Sequence edits in a minibinder against a putative pre-16S rRNA nuclease

The target is a bacterial putative pre-16S rRNA nuclease.

Target sequence: MRILGLDYGGRRIGVAICDELGMTAQGLTTIIKKNREADLGAIAELVRQYDIERIVIGYPLRLDGSAGIQCEKIDRFARRLEIRFSLPVIRWDETLSTKEAEEILREAGMRREKRKEAVDRLAAGVILQGYLDSPLCAGKVTRC

Starting binder sequence: SREIRRYFARLAVLLYREYLDYLEEIDRTASGEAAERARRAVFRIYAKHFRSLYRKMREALRAAQ

Backbone model:
């Protein structure tokens, strides 16, 4: 039915969702991380509520294509999601222009916790929209 | 088809509202050149998303012929 987009950060998880036809991403919420089980439980509520069929998670590769420690953390979290929900979890390589836009928004004085949550939701939306616009998603026959 | 156009119009409205919400947040929390840079960044993101949405609407209309 719908696809969930995740921006997995150190303290927060930005969340976006698409429309029922998978055309456009919208910011949904931000999860404040606590521990493994609580974080999975928060995602489980969204999966149930919106009948999520797929999860897309941002994968911040470097320019040379190498993965760092953050990608290792994302891989571990993604594997737990796959096991817990029996859903595909797509790692989505973020572009430098996406990260640059996020940094500009953070530099604009996003110091308050509520503002940080808004930035995380925006980032999740950019991640999900990138997937929705990609050939990987466009190969699906029933997007409409 | 009228149904396809209405569906995509609703999506465009949702995107535009989200865009305006981010502009409001920037206005509440920033000023000067930092605010201008943030507005331009948000505009670039949503302009790209609107162009994509328009393209998808055109594809859906053609597929319905």
């Amino acid at each position: 039915m719908r696809i969930l987009g995740l921006d997995y950060g150190g303290r927060r998880i930005g969340v976006a969702i698409c429309d029922e036809l998978g055309m456009t991403a919208q910011g949904l919420t931000t999860i404040i991380k606590k521990n493994r089980e609580a974080d999975l439980g928060a995602i489980a509520e969204l999966v149930r509520q919106y009948d999520i069929e797929r999860i897309v998670i941002g994968y911040p590769l470097r320019l040379d294509g190498s993965a760092g420690i953050q990608c290792e953390k994302i891989d571990r979290f993604a594997r737990r999601l796959e096991i817990r929900f029996s859903l595909p979890v797509i790692r989505w390589d973020e572009t430098l222009s996406t990260k640059e836009a996020e940094e500009i928004l953070r530099e604009a004085g996003m110091r308050r916790e509520k503002r940080k949550e808004a930035v995380d939701r925006l980032a999740a939306g950019v991640i999900l929209q990138g997937y929705l616009d990609s050939p990987l998603c466009a190969g699906k026959v029933t997007r409409c | 088809s009228r149904e396809i156009r209405r569906y995509f119009a609703r999506l465009a409205v949702l995107l535009y509202r989200e865009y305006l919400d981010y502009l409001e947040e920037i206005d509440r929390t920033a000023s000067g050149e930092a605010a201008e840079r943030a507005r331009r960044a948000v505009f670039r993101i949503y302009a790209k998303h609107f162009r994509s949405l328009y393209r998808k609407m055109r594809e859906a209309l053609r597929a319905a012929q």

All structures and binding outcomes described here are computed predictions, not measurements.

(1) L14I+L15A+R37E is predicted to loosen the binder's hold on the target. In the first helix, I14 grazes target Q26 as leucine does, while A15 gives up light contact with target T24 and A25. Position 37, in the second helix, reverses charge and still skims target I104. Binder H49 gains a hydrogen bond to target Q129. No single edit can be blamed, and the starting design remains the current lead.

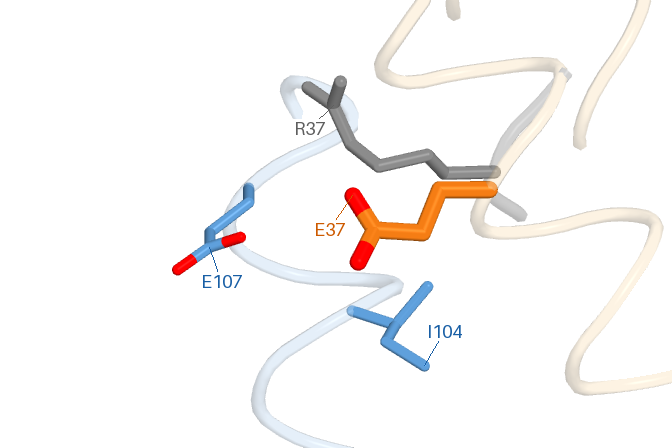
R37E near target I104 and E107, with the old side chain gray, the new one orange and target residues blue. In every panel, a dashed line is a polar contact in that particular model; the text follows the consensus of the predictions, so the two can differ.

(2) H49A neither helps nor hurts modelled binding. Alanine gives up this second-helix position's contact with target Q129, while binder A41 gains contact with target A101. The histidine appears dispensable, but the edit is not kept.

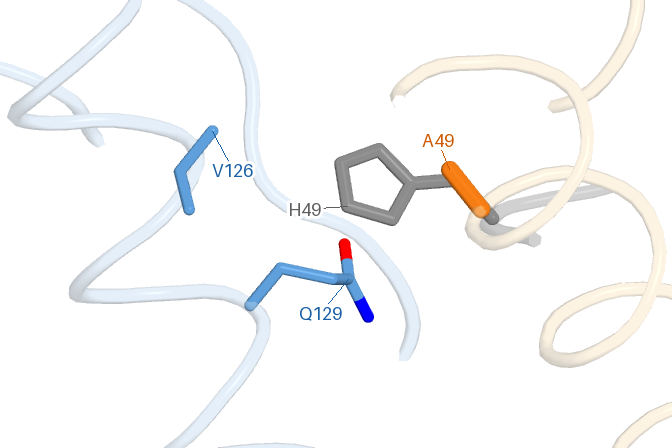
H49A beside target V126 and Q129.

(3) E25L improves predicted affinity for the target. The first-helix glutamate only brushes target R115, whereas leucine rests against it. Arginine has a hydrocarbon stretch below its charged tip, which may offer leucine more than the opposite charge offers a loosely placed glutamate. This variant becomes the current lead.

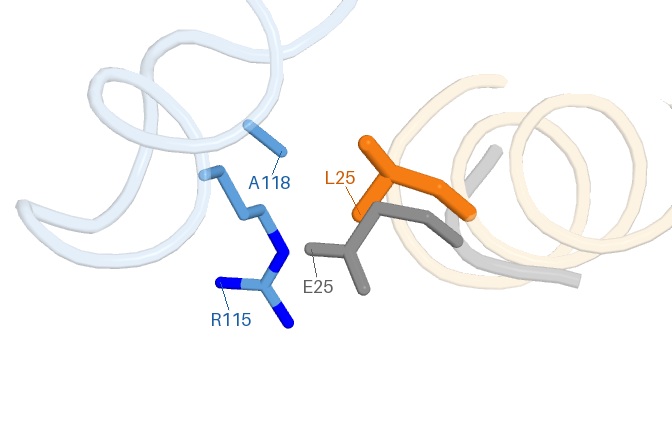
E25L near target R115 and A118.

(4) Against the current lead, T29A+A41F+V42I ranks higher for predicted binding. At the end of the first helix, A29 keeps contact with target R115 and adds G109. In the second helix, F41 covers target E100 as well as A101 and I104, while I42 trades packing against target L105 for a light touch on L122. Binder R44 gains a salt bridge to target E100. The aromatic ring plausibly buries more of the target helix, although its share is not isolated. All three edits are carried forward.

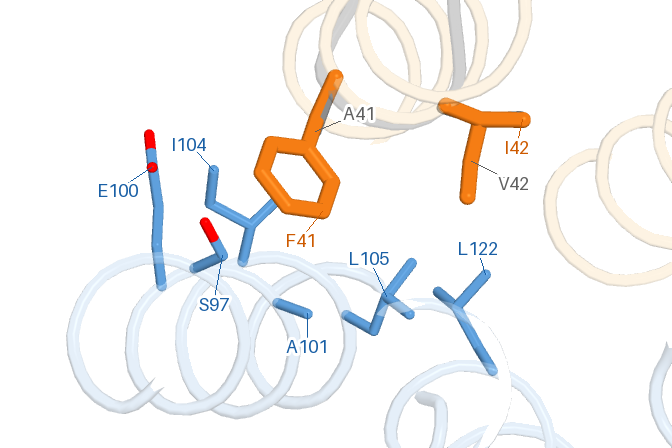
A41F+V42I with target S97, E100, A101, I104, L105 and L122.

(5) With I26V+A34K+H49N, the predicted hold is neither tighter nor looser. The shorter V26 draws back from target L105, K34 stays at the fringe of target E107 and A108, and N49 meets target Q129 as histidine does. The reduced packing seems tolerable in this combination, and the current lead stands.

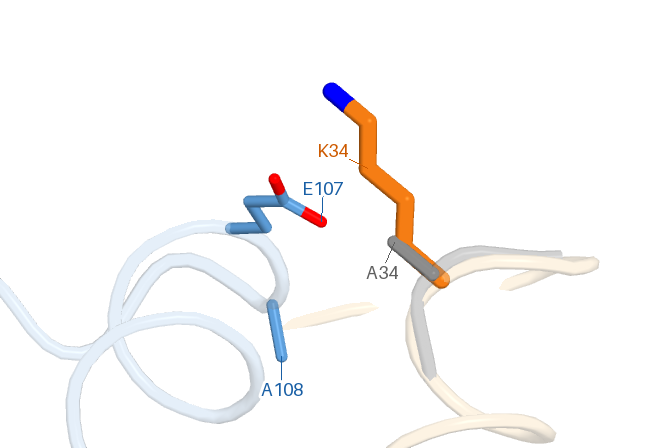
A34K beside target E107 and A108.

(6) L15Q+A30S+A60M neither aids nor harms computed binding. Q15 turns a glancing contact into a hydrogen bond to target T24, and S30, in the binder's loop, adds one to the backbone of its existing partner, target A108. M60 reaches target L21 and M23, where alanine has no steady contact. These additions bring no evident benefit, and none is kept.

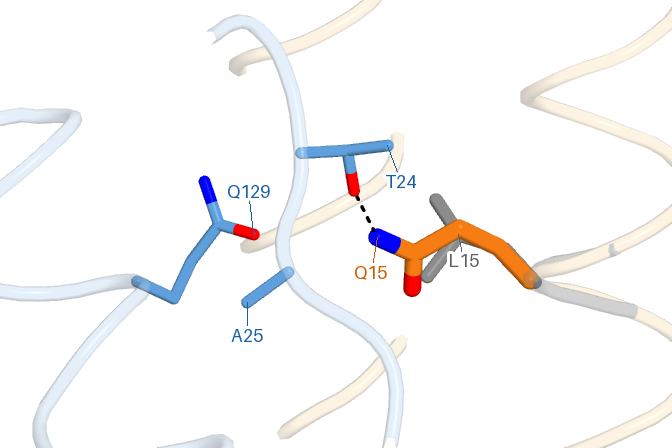
L15Q with target T24, A25 and Q129.

(7) L15Q alone leaves predicted affinity as it is. Glutamine hydrogen-bonds to target T24 and the backbone of A25, both of which leucine only grazes. The new bonds may merely repay the cost of taking polar groups out of water. The edit is not adopted.

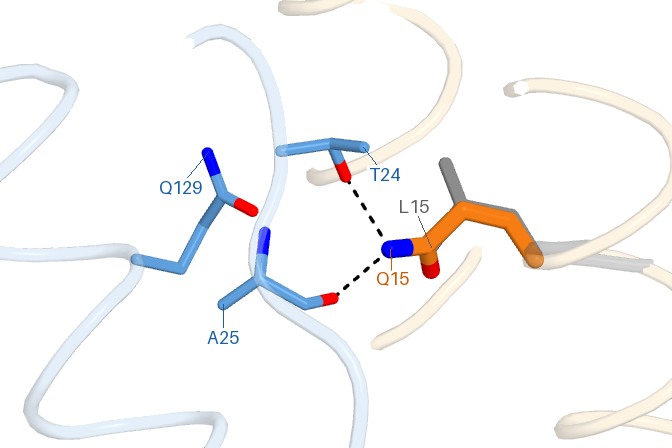
The single edit L15Q near target T24, A25 and Q129.

(8) F41L ranks level with the current lead for predicted binding. Leucine keeps target A101 and I104 and exchanges E100 for L105, while binder A29 loses target G109. A sizeable nonpolar side chain therefore seems sufficient here, aromatic or not. F41 stays.

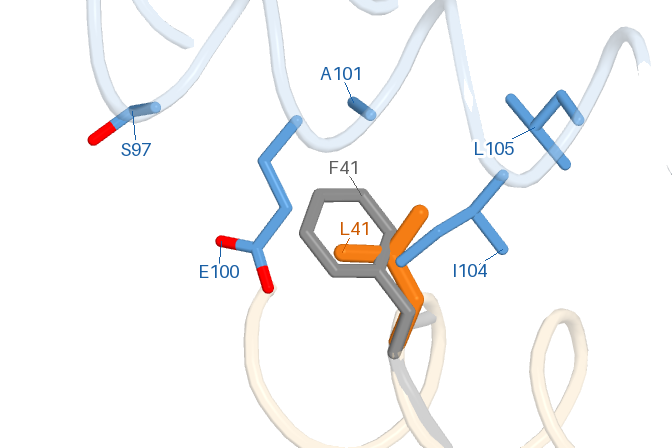
F41L with target S97, E100, A101, I104 and L105.

(9) L11N+I26Q+I45Y makes the predicted hold far looser. In the current lead, L11 lies against target D19, M23 and T24, I26 against target L105, and I45 against target L122 and V126. The variant cannot be placed reliably on the target, so its contacts are unknown. Added polarity or bulk at these nonpolar positions is a plausible cause, and the edits are dropped.

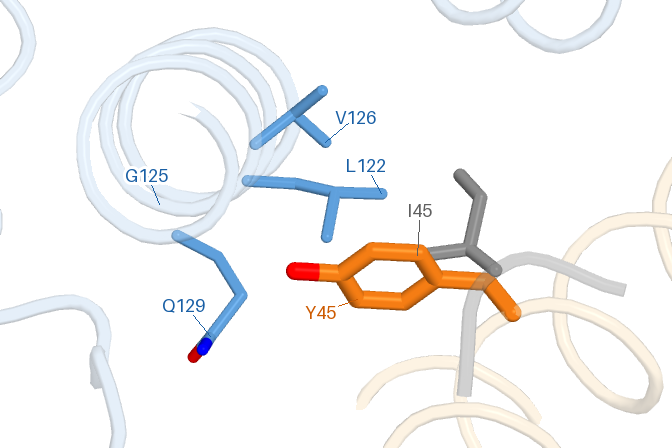
I45Y with target L122, G125, V126 and Q129.

(10) L15Q+A30S+F50M neither helps nor hurts predicted binding. Q15 again forms hydrogen bonds to target T24 and the A25 backbone, and S30 to the backbone of target A108. Position 50 has no steady target contact as either residue. Extra hydrogen bonds again bring no advantage, and the current lead is unchanged.

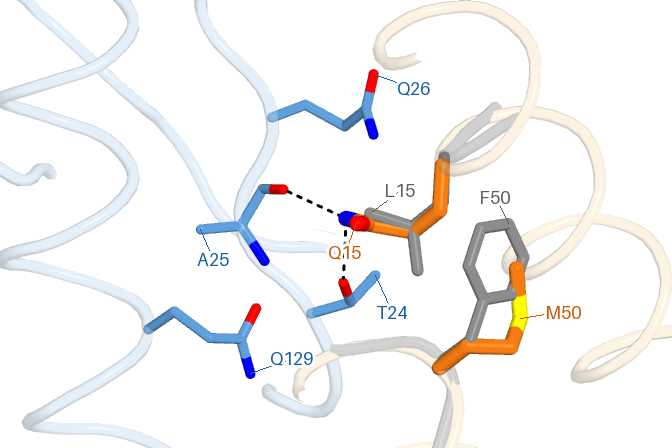
L15Q+F50M with target T24, A25, Q26 and Q129.

(11) K56T greatly weakens predicted affinity. The second-helix lysine lies along target M23, hydrogen-bonds to its backbone and forms a salt bridge with target D133. Threonine keeps only the packing, and binder I45 also loses target V126. Lysine's reach and charge probably let it link the target's loop and helix, so K56 is retained.

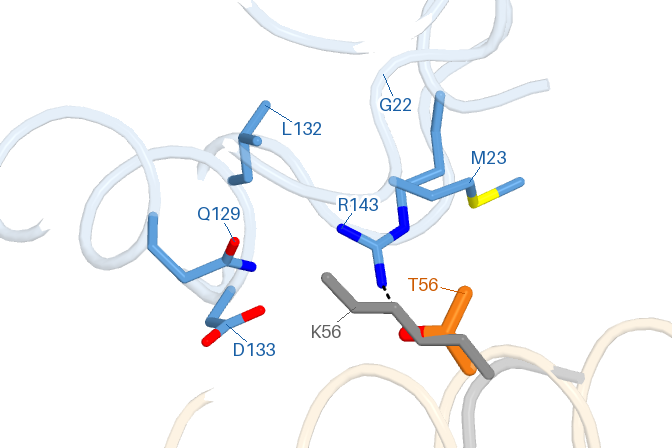
K56T with target G22, M23, Q129, L132, D133 and R143.

(12) Compared with the current lead, L14Q+L25I+I45L ranks about equally for modelled binding. Q14 converts a light touch on target Q26 into a hydrogen bond. I25 meets target M110, as L25 does in the current lead, and L45 preserves contact with target L122 and V126, while binder A29 loses target G109. Exchanging similar nonpolar side chains appears tolerated, but the variant is not kept.

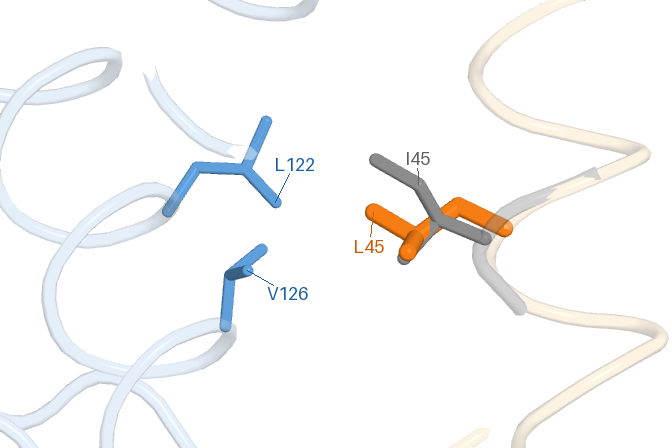
I45L beside target L122 and V126.

(13) L14N makes the expected hold neither tighter nor looser. Asparagine, like leucine, only skims target Q26, which suggests that position 14 is peripheral. Binder Y7 gains a hydrogen bond to target E20 without evident benefit, and the current lead stands.

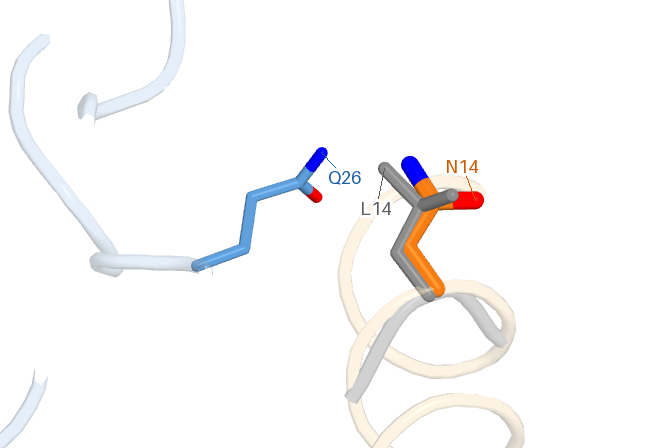
L14N beside target Q26.

(14) Y22M+A30F+F41N badly hurts predicted binding. In the first helix, M22 contacts target L105 and L122 but lacks tyrosine's hydrogen bonds to the target backbone at A118 and L122. N41 keeps only a slight touch on target I104, while F30 extends beyond target A108 to E107 and R111. The binder shifts: L14 settles against target Q26, L25 moves from target M110 to A108 and V119, and I26 and A29 lose target L105 and G109, respectively. Losing Y22, F41 or both may be responsible, though F30 could contribute. The edits are discarded.

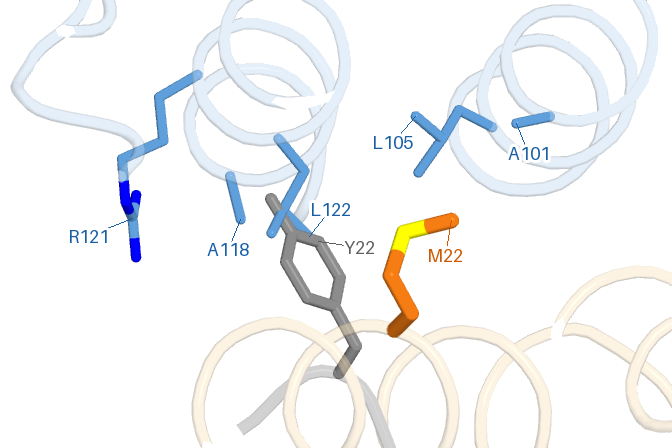
Y22M with target A101, L105, A118, R121 and L122.

(15) A29T+I42F+K56Y weakens predicted affinity. T29 meets target M110 instead of G109 and R115, and F42 lies against target L105 and L122, where isoleucine has little contact. Y56 touches target M23, D133 and K140 and hydrogen-bonds to D133, but lacks lysine's salt bridge and backbone bond. Binder R10 gains a salt bridge to target E20, R28 approaches the like-charged target K114, and packing is lost at binder E18, I26 and I45. Losing lysine is a plausible contributor, as in variant 11, but is not isolated here. The current lead stays.

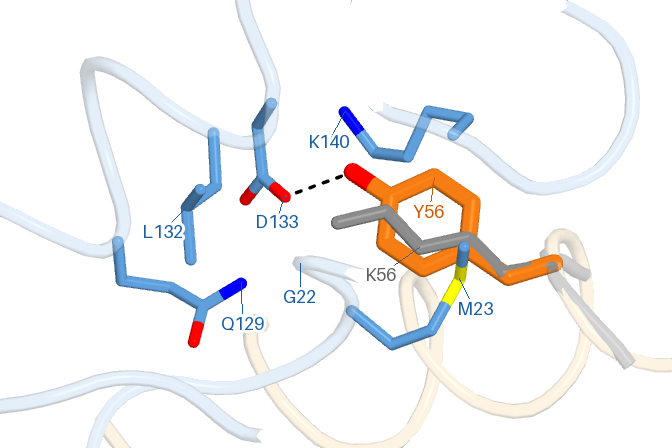
K56Y with target G22, M23, Q129, L132, D133 and K140.

(16) L11N ranks far below the current lead for predicted binding. Asparagine keeps contact with target D19 and hydrogen-bonds to T24, but loses leucine's packing against M23 and T24. Farther away, binder L25 loses target M110, A29 exchanges target R115 for M110, and I45 loses target V126. Leucine's nonpolar bulk apparently helps seat the whole binder, and this edit alone could account for variant 9. L11 is retained.

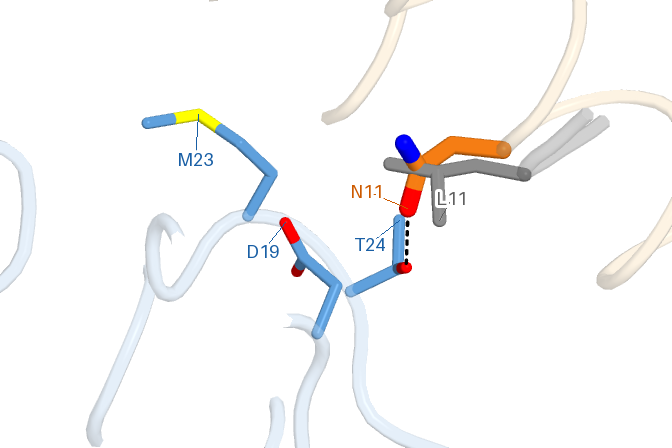
L11N with target D19, M23 and T24.

(17) E3A+A34P+H49N leaves the predicted hold about the same. Position 3 has no steady target contact before or after, P34 brushes target E107 and A108 as alanine does, and N49 maintains contact with target Q129. Binder L14 settles against target Q26. The edited positions appear permissive, and the variant is not adopted.

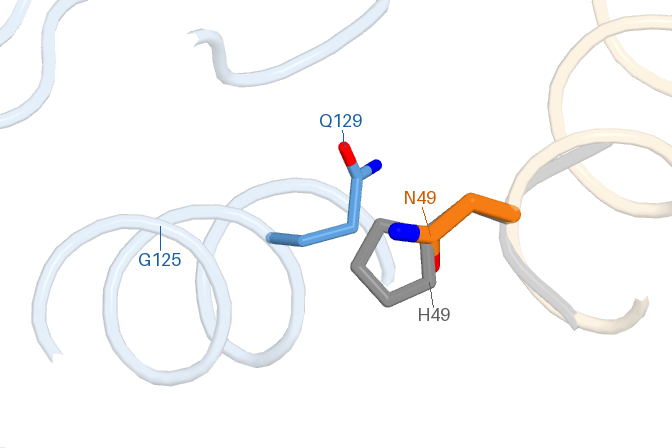
H49N beside target G125 and Q129.

The best design overall is variant 4, which carries E25L+T29A+A41F+V42I. Its predicted binding is far better than that of the starting design, and its interface is modelled with confidence.

Final binder sequence: SREIRRYFARLAVLLYREYLDYLELIDRAASGEAAERARRFIFRIYAKHFRSLYRKMREALRAAQ

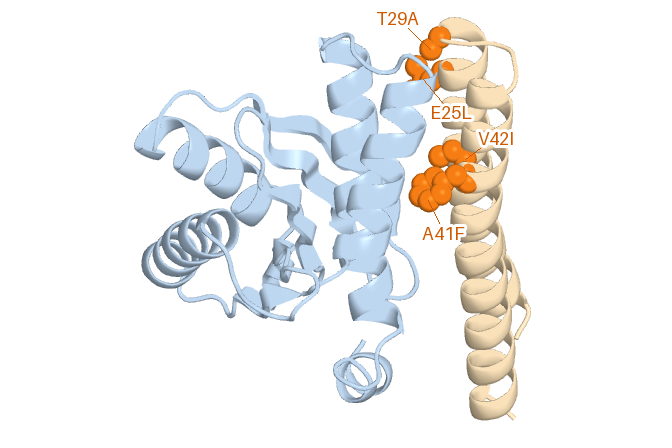
The final complex, with the target pale blue, the binder pale orange and side chains that differ from the start as orange spheres.

The predictions favor a binder that holds both the target loop from D19 to T24 and the helical surface around target I104 and L122. At the loop, the clearest needs are a nonpolar leucine at binder position 11 and a long, positive lysine at 56, which also reaches target D133. Binder Y7, F8, E18, Y46 and S52 add contacts, though no variant tests them.

On the helical surface, the predictions favor nonpolar side chains: leucine or isoleucine at binder positions 25 and 45, and phenylalanine or leucine at 41. Binder Y22, with its hydrogen bonds to the target backbone, is probably worth preserving, although it is never edited alone.

The predictions argue against short polar residues at binder positions 11 and 56 and, less certainly, against replacing Y22 or making 41 polar. Positions 14, 34 and 49 tolerate several side chains, and extra hydrogen bonds from 14, 15 or 30 bring no predicted gain.